Engineer: The target is a TNase-like domain-containing protein from Aminivibrio sp., possibly just one domain of it: MEEAARSGAGLWSRSENRIFNPSQVWSEATVLAGSFVTVRMTLERVEERGRRILLSQGRLTVTAYRNSRTEALLGLRKGDRVTVRGKLVLSPRGCEIPVASFLQVSRDSDG

The starting design is an 88-residue minibinder: SEEEMRKFVREFLEQVLKVLEKGKFSKIERIAENVERLLNIVKESKVDSEELIRSLSAVKIRLIEASKNPGELEEAIEFLKKQIKKLE

The predicted pose of the binder on its target:
């Protein structure tokens, strides 16, 4: 599954199989940036700035351009626990996961 | 602002130092790539800091050299410490 597109390289590393929290992602950003990661986070902010949706905790911000594939993310609230999959990139505020679809963000039902 | 960017760069370099002090040679090339990404962020920002650009460029070069020659890791670590202090 996660290895289908990534077999034969270092894509099988422990970092790709781990579920990080935002503090862990930031502490390892020097090596994780540029990689796909799975992060479980408790949202501290859900906001819309212009055409961007921002979901954040600590130094990690999940961003999306607002469109039909991402609009559902605005239904999330502060305190919601979510699991996010995407490529980690560096940003001036720390690190960011841009997402193109609400499918990259799932609400954790048990909290 | 230049102070916010300076703090961000310093924190990032401190994280690089921690990885290098653990002796993780296999990660050095990846770290150099990410230093270059940070360098580009600084260059594209409204903060025109030649000091930050020079520091990041020099750190990138030292990391590349250390990735090819493990005997240069100690020098890269000491150089990195000096750069971090300059950014205080």
């Amino acid at each position: 599954m996660e290895e289908a597109a990534r077999s034969g390289a270092g894509l099988w590393s422990r970092s790709e199989n781990r579920i990080f929290n935002p503090s862990q992602v930031w502490s390892e950003a020097t090596v994780l940036a540029g990689s796909f990661v799975t992060v479980r986070m408790t949202l501290e902010r859900v906001e819309e700035r212009g055409r961007r949706i921002l979901l954040s905790q600590g130094r990690l911000t999940v961003t999306a351009y607002r469109n039909s594939r991402t609009e559902a993310l605005l239904g999330l609230r502060k305190g919601d626990r979510v699991t996010v999959r995407g490529k980690l990139v560096l940003s001036p505020r720390g690190c960011e996961i841009p997402v193109a679809s609400f499918l990259q963000v799932s609400r954790d039902s048990d909290g | 602002s230049e102070e916010e960017m300076r703090k961000f760069v310093r924190e990032f370099l401190e994280q690089v130092l921690k990885v290098l002090e653990k002796g993780k040679f296999s990660k050095i090339e990846r770290i150099a790539e990410n230093v270059e990404r940070l360098l580009n962020i600084v260059k594209e920002s409204k903060v025109d800091s030649e000091e930050l650009i020079r520091s990041l460029s020099a750190v990138k070069i030292r990391l590349i050299e250390a990735s090819k020659n493990p005997g240069e890791l100690e020098e890269a670590i000491e150089f990195l410490k000096k750069q971090i202090k300059k950014l205080e």

Where do they meet?

Analyst: The binder's first two helices lie against the target's helical residues W26, S27 and T30 to L32, the adjoining A33 to S35, the stretch from L90 to G94, and R59 in a loop. Nothing here is measured: every structure and effect comes from a model that predicts structures. Each mutant is compared with the running best, initially the starting design.

Engineer: What does I31L/I41Y do? In the binder's second helix, I31 rests against the target's T30 and V31, and I41 against its L90, S91 and P92.

Analyst: This mutant is expected to be a far weaker binder, and it has no reliable predicted placement. Tyrosine may be too bulky beside P92, or leucine the wrong shape at 31.

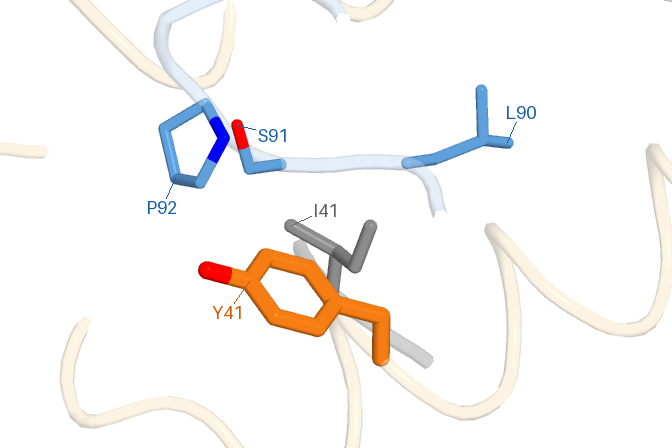
I41Y beside the target's L90, S91 and P92, with the old side chain gray, the new one orange and target residues blue. Only one of the repeated predictions is pictured each time, with dashes for its possible hydrogen bonds; the text counts only contacts that most of the models share.

Engineer: And I31R/L38N? Binder L38, also in the second helix, only grazes the target's L90.

Analyst: Predicted binding falls steeply, and the model cannot settle on a complex. Both mutations put polar groups in place of hydrocarbon, which probably suits this largely nonpolar face poorly.

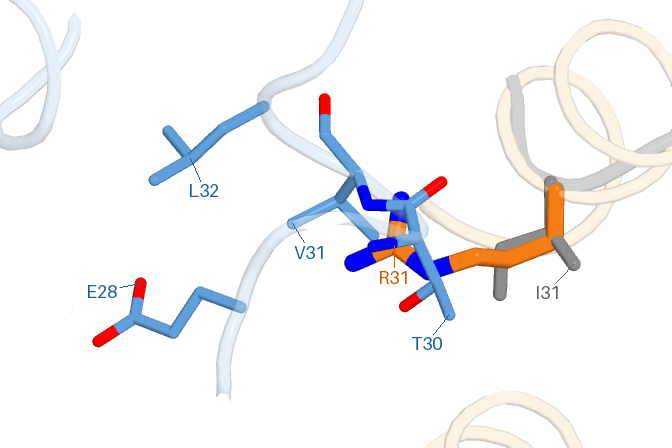
I31R, laid onto the earlier design's pose, near the target's T30, V31 and L32.

Engineer: In Q15Y/N34I, the first helix's Q15 hydrogen-bonds to the target's W26 backbone and touches S27. The second helix's N34 bonds to the T30 backbone and touches A33.

Analyst: A far weaker binder is expected, with no dependable pose. Each mutation removes an amide that pairs with the target's backbone, a plausible cost, though their shares can't be separated.

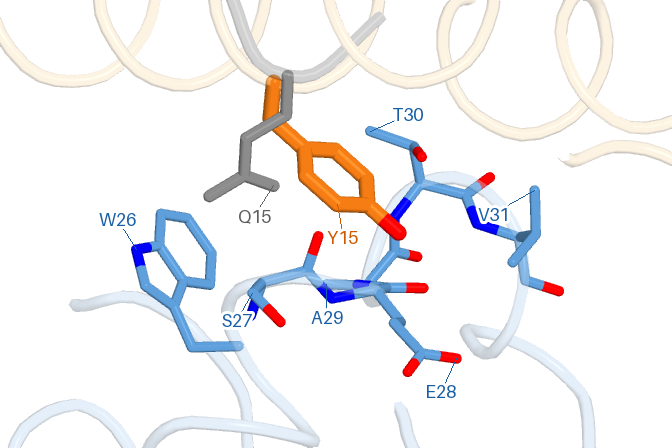
Q15Y, laid onto the earlier design's pose, near the target's W26, S27 and T30.

Engineer: What about N34E/I41D, at that T30 backbone bond and the contact with L90 to P92?

Analyst: It is expected to bind far more weakly, and its placement is uncertain. Glutamate cannot donate a hydrogen bond as asparagine does, and aspartate would put a charge against leucine and proline. Either could be responsible.

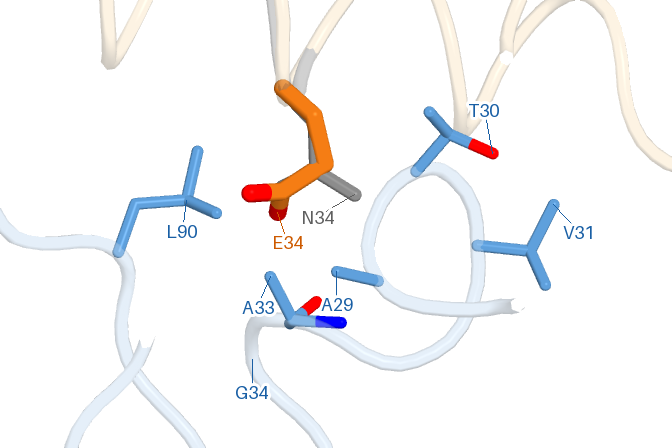
N34E, laid onto the earlier design's pose, near the target's T30, A33 and L90.

Engineer: Take R30K. Binder R30, in the second helix, lies against the target's V31 and hydrogen-bonds to its backbone and to S35.

Analyst: Expected binding is about the same, so the running best stands. Lysine keeps touching V31 and bonds to the A33 backbone instead. Apparently another long hydrogen-bond donor can serve here.

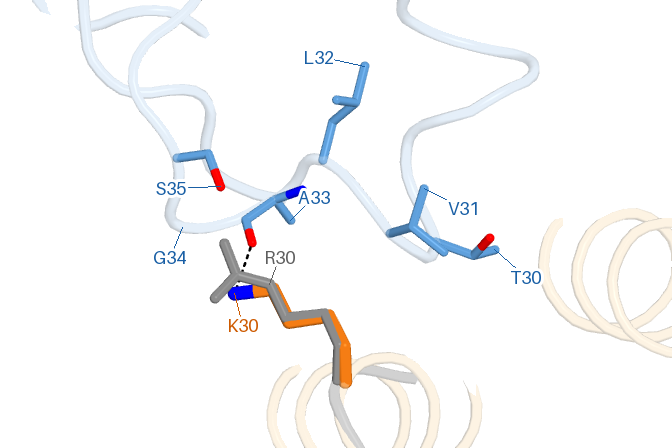
R30K beside the target's V31, A33 and S35.

Engineer: V16F/R30E changes that arginine along with the first helix's V16, which touches the target's T30.

Analyst: The mutant is expected to be a much weaker binder, without a trustworthy pose. Phenylalanine may crowd T30, and glutamate has no hydrogen to offer the backbone carbonyls nearby.

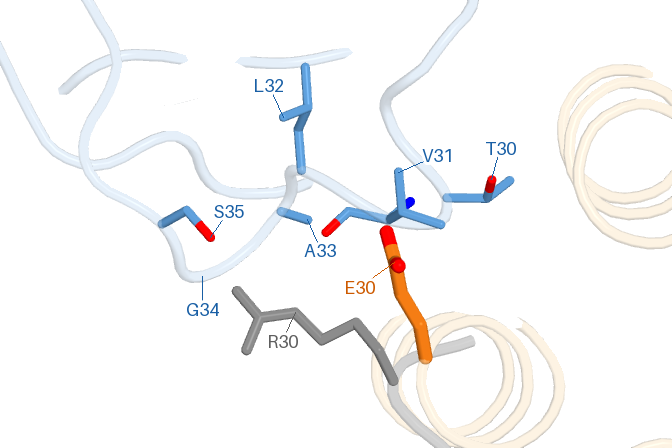
R30E, laid onto the earlier design's pose, near the target's V31, A33 and S35.

Engineer: How does R30H fare in arginine's place by the target's V31 and S35?

Analyst: It should bind about equally, by the prediction, and is not carried forward. Histidine touches V31 and bonds to the backbone of both V31 and A33. Since it is often uncharged, donating a hydrogen bond may matter more here than charge.

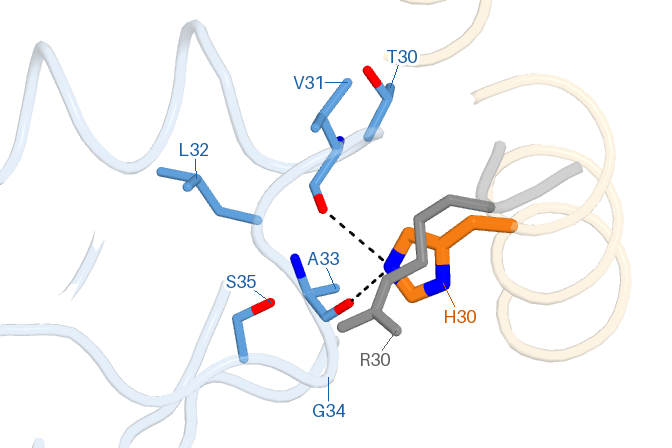
R30H beside the target's V31, A33 and S35.

Engineer: Next is Q15N/I31V. Binder Q15 meets the target's W26 backbone and S27, and I31 meets its T30 and V31.

Analyst: This one is expected to be a stronger binder and becomes the running best. N15 preserves glutamine's contacts, while the new valine touches only T30. Binder E11 gains a hydrogen bond to W26 and F12 now leans on that ring, although K7 comes near the like-charged target R59. The shorter side chains may let the first helix settle closer, but neither can be credited alone.

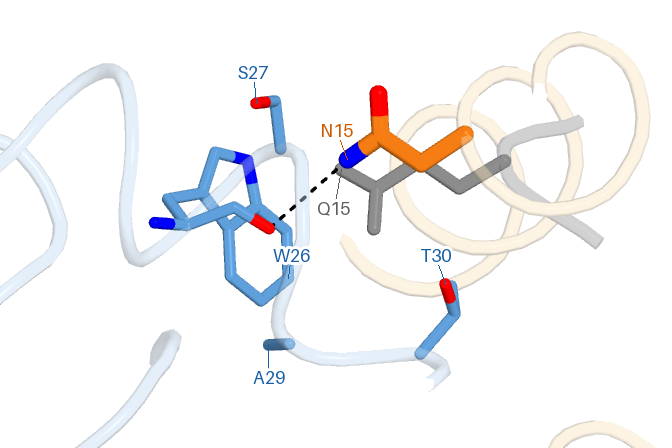
Q15N beside the target's W26, S27 and T30.

Engineer: On that background, F8D/R30V? F8, in the first helix, covers the target's W26 and S91 to G94. Binder R30 now bonds to the V31 and A33 backbone.

Analyst: Binding is expected to be weaker. D8 forms salt bridges with the target's R59 and R93, but the ring's packing is gone. Valine at 30 touches V31 without any hydrogen bond, and binder N15 loses its bond to W26. The new charge pairs seemingly don't repay those losses.

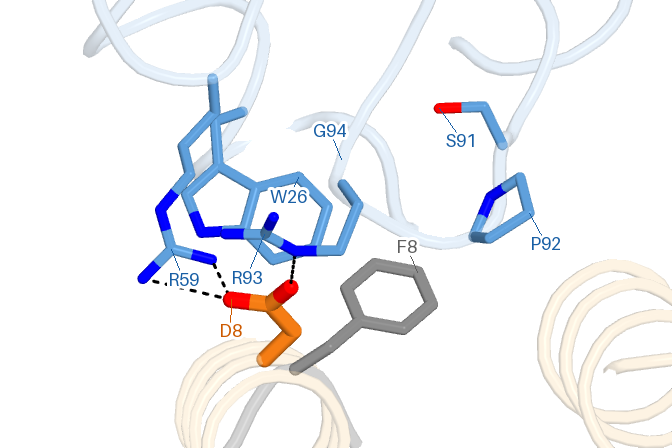
F8D among the target's W26, R59, P92 and R93.

Engineer: R30E/R37P pairs the backbone-bonding arginine with binder R37, which sits in the second helix and just brushes the target's A33 and L90.

Analyst: Expect a far weaker binder, one the model cannot place with confidence. Glutamate again removes a donor, but proline could also distort the helix, so the cause is ambiguous.

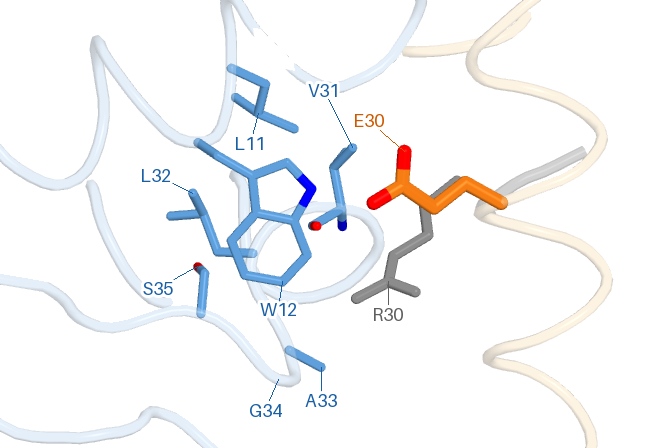
R30E near the target's V31, A33 and S35.

Engineer: And M5W/N15I? M5, early in the first helix, hardly reaches the target's P92, while N15 bonds to its W26 backbone.

Analyst: Predicted binding drops sharply, leaving no credible pose. Isoleucine cannot make asparagine's hydrogen bond, which would fit the earlier result with Q15Y, though tryptophan's bulk may contribute.

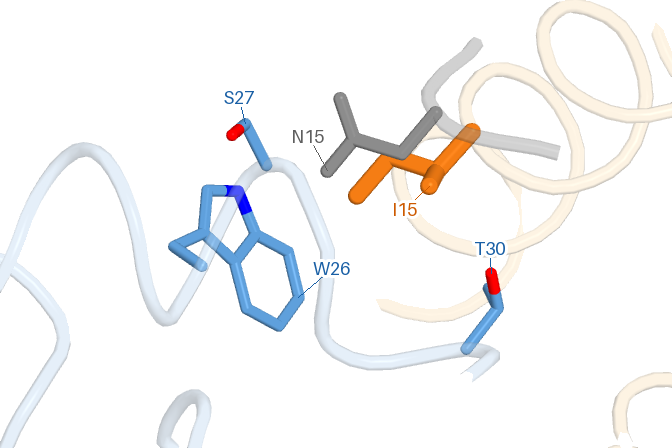
N15I beside the target's W26, S27 and T30.

Engineer: What happens with R30Y/I41Y, replacing the arginine by the target's V31 and the isoleucine against L90 to P92?

Analyst: It is expected to be a far weaker binder, with its position unresolved. Both mutants containing I41Y fare this way, which suggests too little room for the ring without proving it.

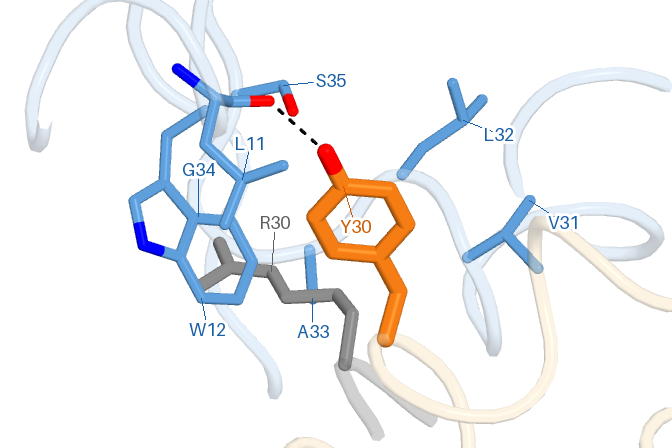
R30Y near the target's V31, A33 and S35.

Engineer: Consider L38M, where the binder's leucine makes only glancing contact with the target's L90.

Analyst: A stronger binder is expected, and it takes over as the running best. Methionine sits properly against L90, probably because its longer, flexible chain spans the gap. Binder N34 also reaches L90, F8 touches the target's R59, and K7 is no longer close to that arginine.

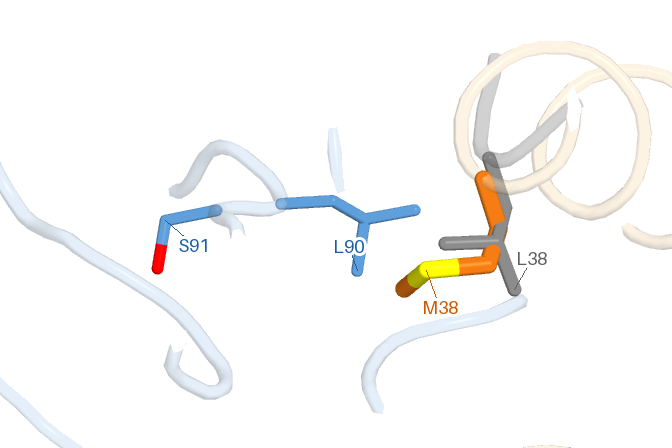
L38M beside the target's L90 and S91.

Engineer: Then K7A/I41V? Binder K7 has no lasting target contact, and I41 still spans L90, S91 and P92.

Analyst: This mutant is expected to bind more weakly. Alanine makes no steady contact either, and valine reaches only P92. The lost packing is the likelier cause, although the mutations come together.

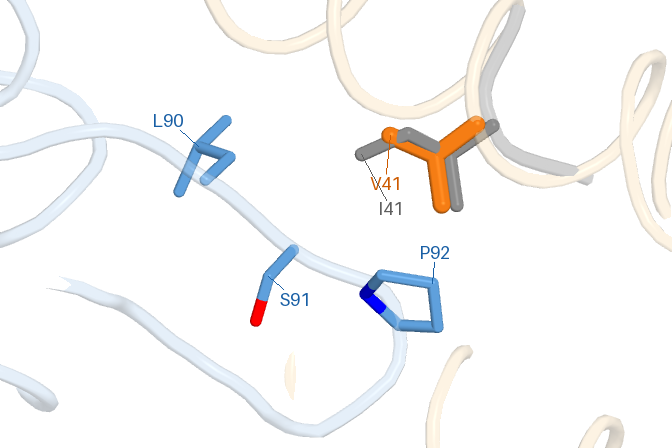
I41V beside the target's L90, S91 and P92.

Engineer: In V16P/R30Q, binder V16 rests on the target's T30, and R30 touches its V31 and bonds to that backbone.

Analyst: The expected result is a much weaker binder. Glutamine keeps arginine's contacts, but proline scarcely meets T30. Binder N15 picks up contact and a backbone bond with T30, while E11 loses its hold on W26. That looks like proline disturbing the first helix.

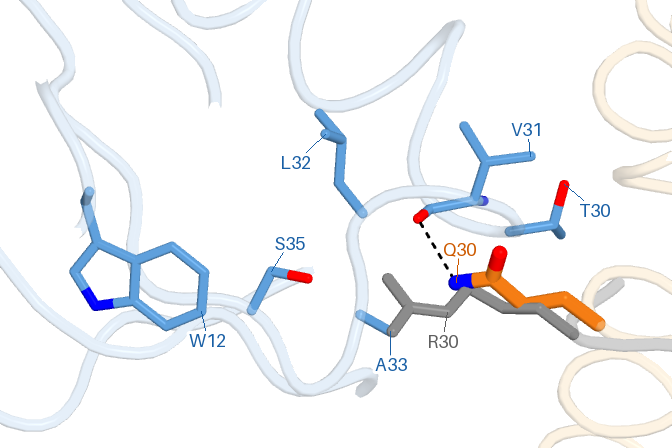
R30Q near the target's V31, A33 and S35.

Engineer: What of E11Q/K27H? Binder E11 touches and hydrogen-bonds to the target's W26 and forms a salt bridge with R59. K27, in the second helix, touches the target's V31.

Analyst: It is expected to be a weaker binder. Q11 keeps the W26 contacts but has only a neutral hydrogen bond to R59. H27 still touches V31, as binder V19 now does too. Losing the charge pair is the most apparent explanation.

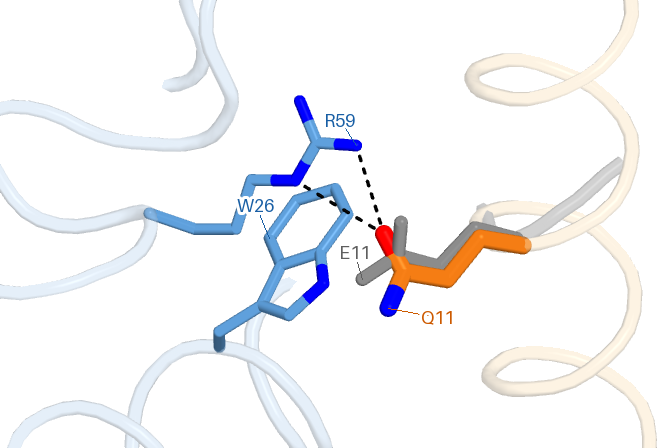
E11Q beside the target's W26 and R59.

Engineer: How about M5L/F8T? Binder M5 now has no consistent contact, and F8 lies against the target's W26, R59 and P92 to G94.

Analyst: This is expected to be a far stronger binder, making it the running best. L5 rests against P92. T8 still touches W26 and P92, and hydrogen-bonds to R59 and the P92 backbone. Binder K7 is again near R59, and N34 leaves L90. Threonine seems to offer both packing and polar pairing, where aspartate offered only salt bridges, but leucine may share the credit.

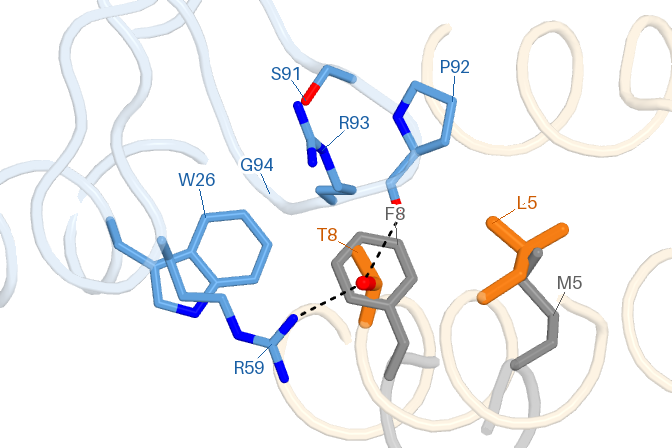
F8T and M5L near the target's W26, R59 and P92.

Engineer: And R30K on this background, where binder R30 touches the target's V31 and bonds to S35 and the V31 and A33 backbone?

Analyst: Predicted binding is essentially unchanged, so arginine stays. Lysine again touches V31 and bonds to the A33 backbone, suggesting that arginine's fuller network is dispensable.

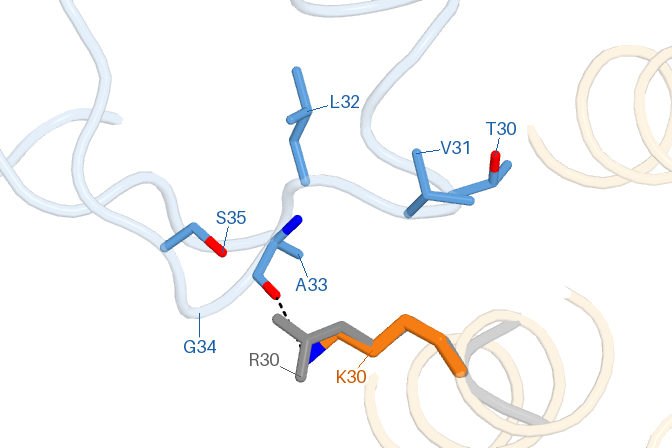
R30K beside the target's V31, A33 and S35.

Engineer: Which design is best overall?

Analyst: The one carrying M5L/F8T/Q15N/I31V/L38M. It has a confidently modelled interface and is expected to be a far stronger binder than the start. Its sequence is: SEEELRKTVREFLENVLKVLEKGKFSKIERVAENVERMLNIVKESKVDSEELIRSLSAVKIRLIEASKNPGELEEAIEFLKKQIKKLE

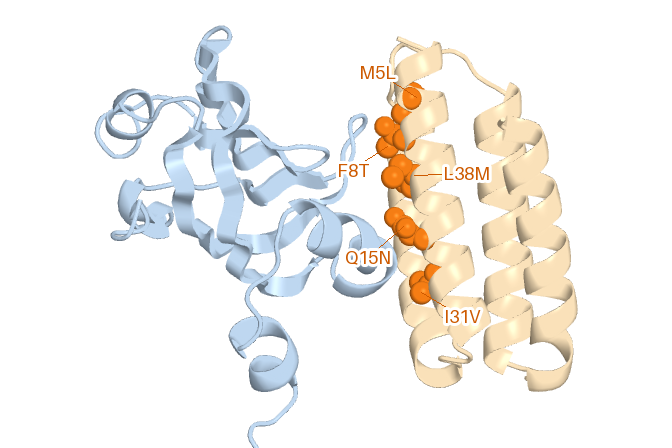
The final complex, with the target pale blue, the binder pale orange and side chains that differ from the start as orange spheres.

Engineer: So what does this target want from a binder?

Analyst: The predictions favor closely fitting nonpolar side chains bordered by hydrogen-bond donors. The target's L90 to P92 stretch takes the binder's L5, M38 and I41, with M38 the only gain shown in isolation. Binder F12, V16 and V31 cover the target's T30, and F12 also reaches W26 and L90.

Around these, the favored residues are threonine at 8 for R59 and P92, glutamate at 11 for R59 and W26, and asparagines at 15 and 34 for the backbone of W26 and T30. Position 30 accepts arginine, lysine or histidine, all donors to the target's backbone.

The predictions argue against prolines within these helices, large rings at 16 or 41, shortening I41, charged or strongly polar groups at 31, 38 or 41, glutamate at 30, and removing the amides at 15 and 34 or the charge at 11. Those cautions all come from paired mutations, so each is an inference.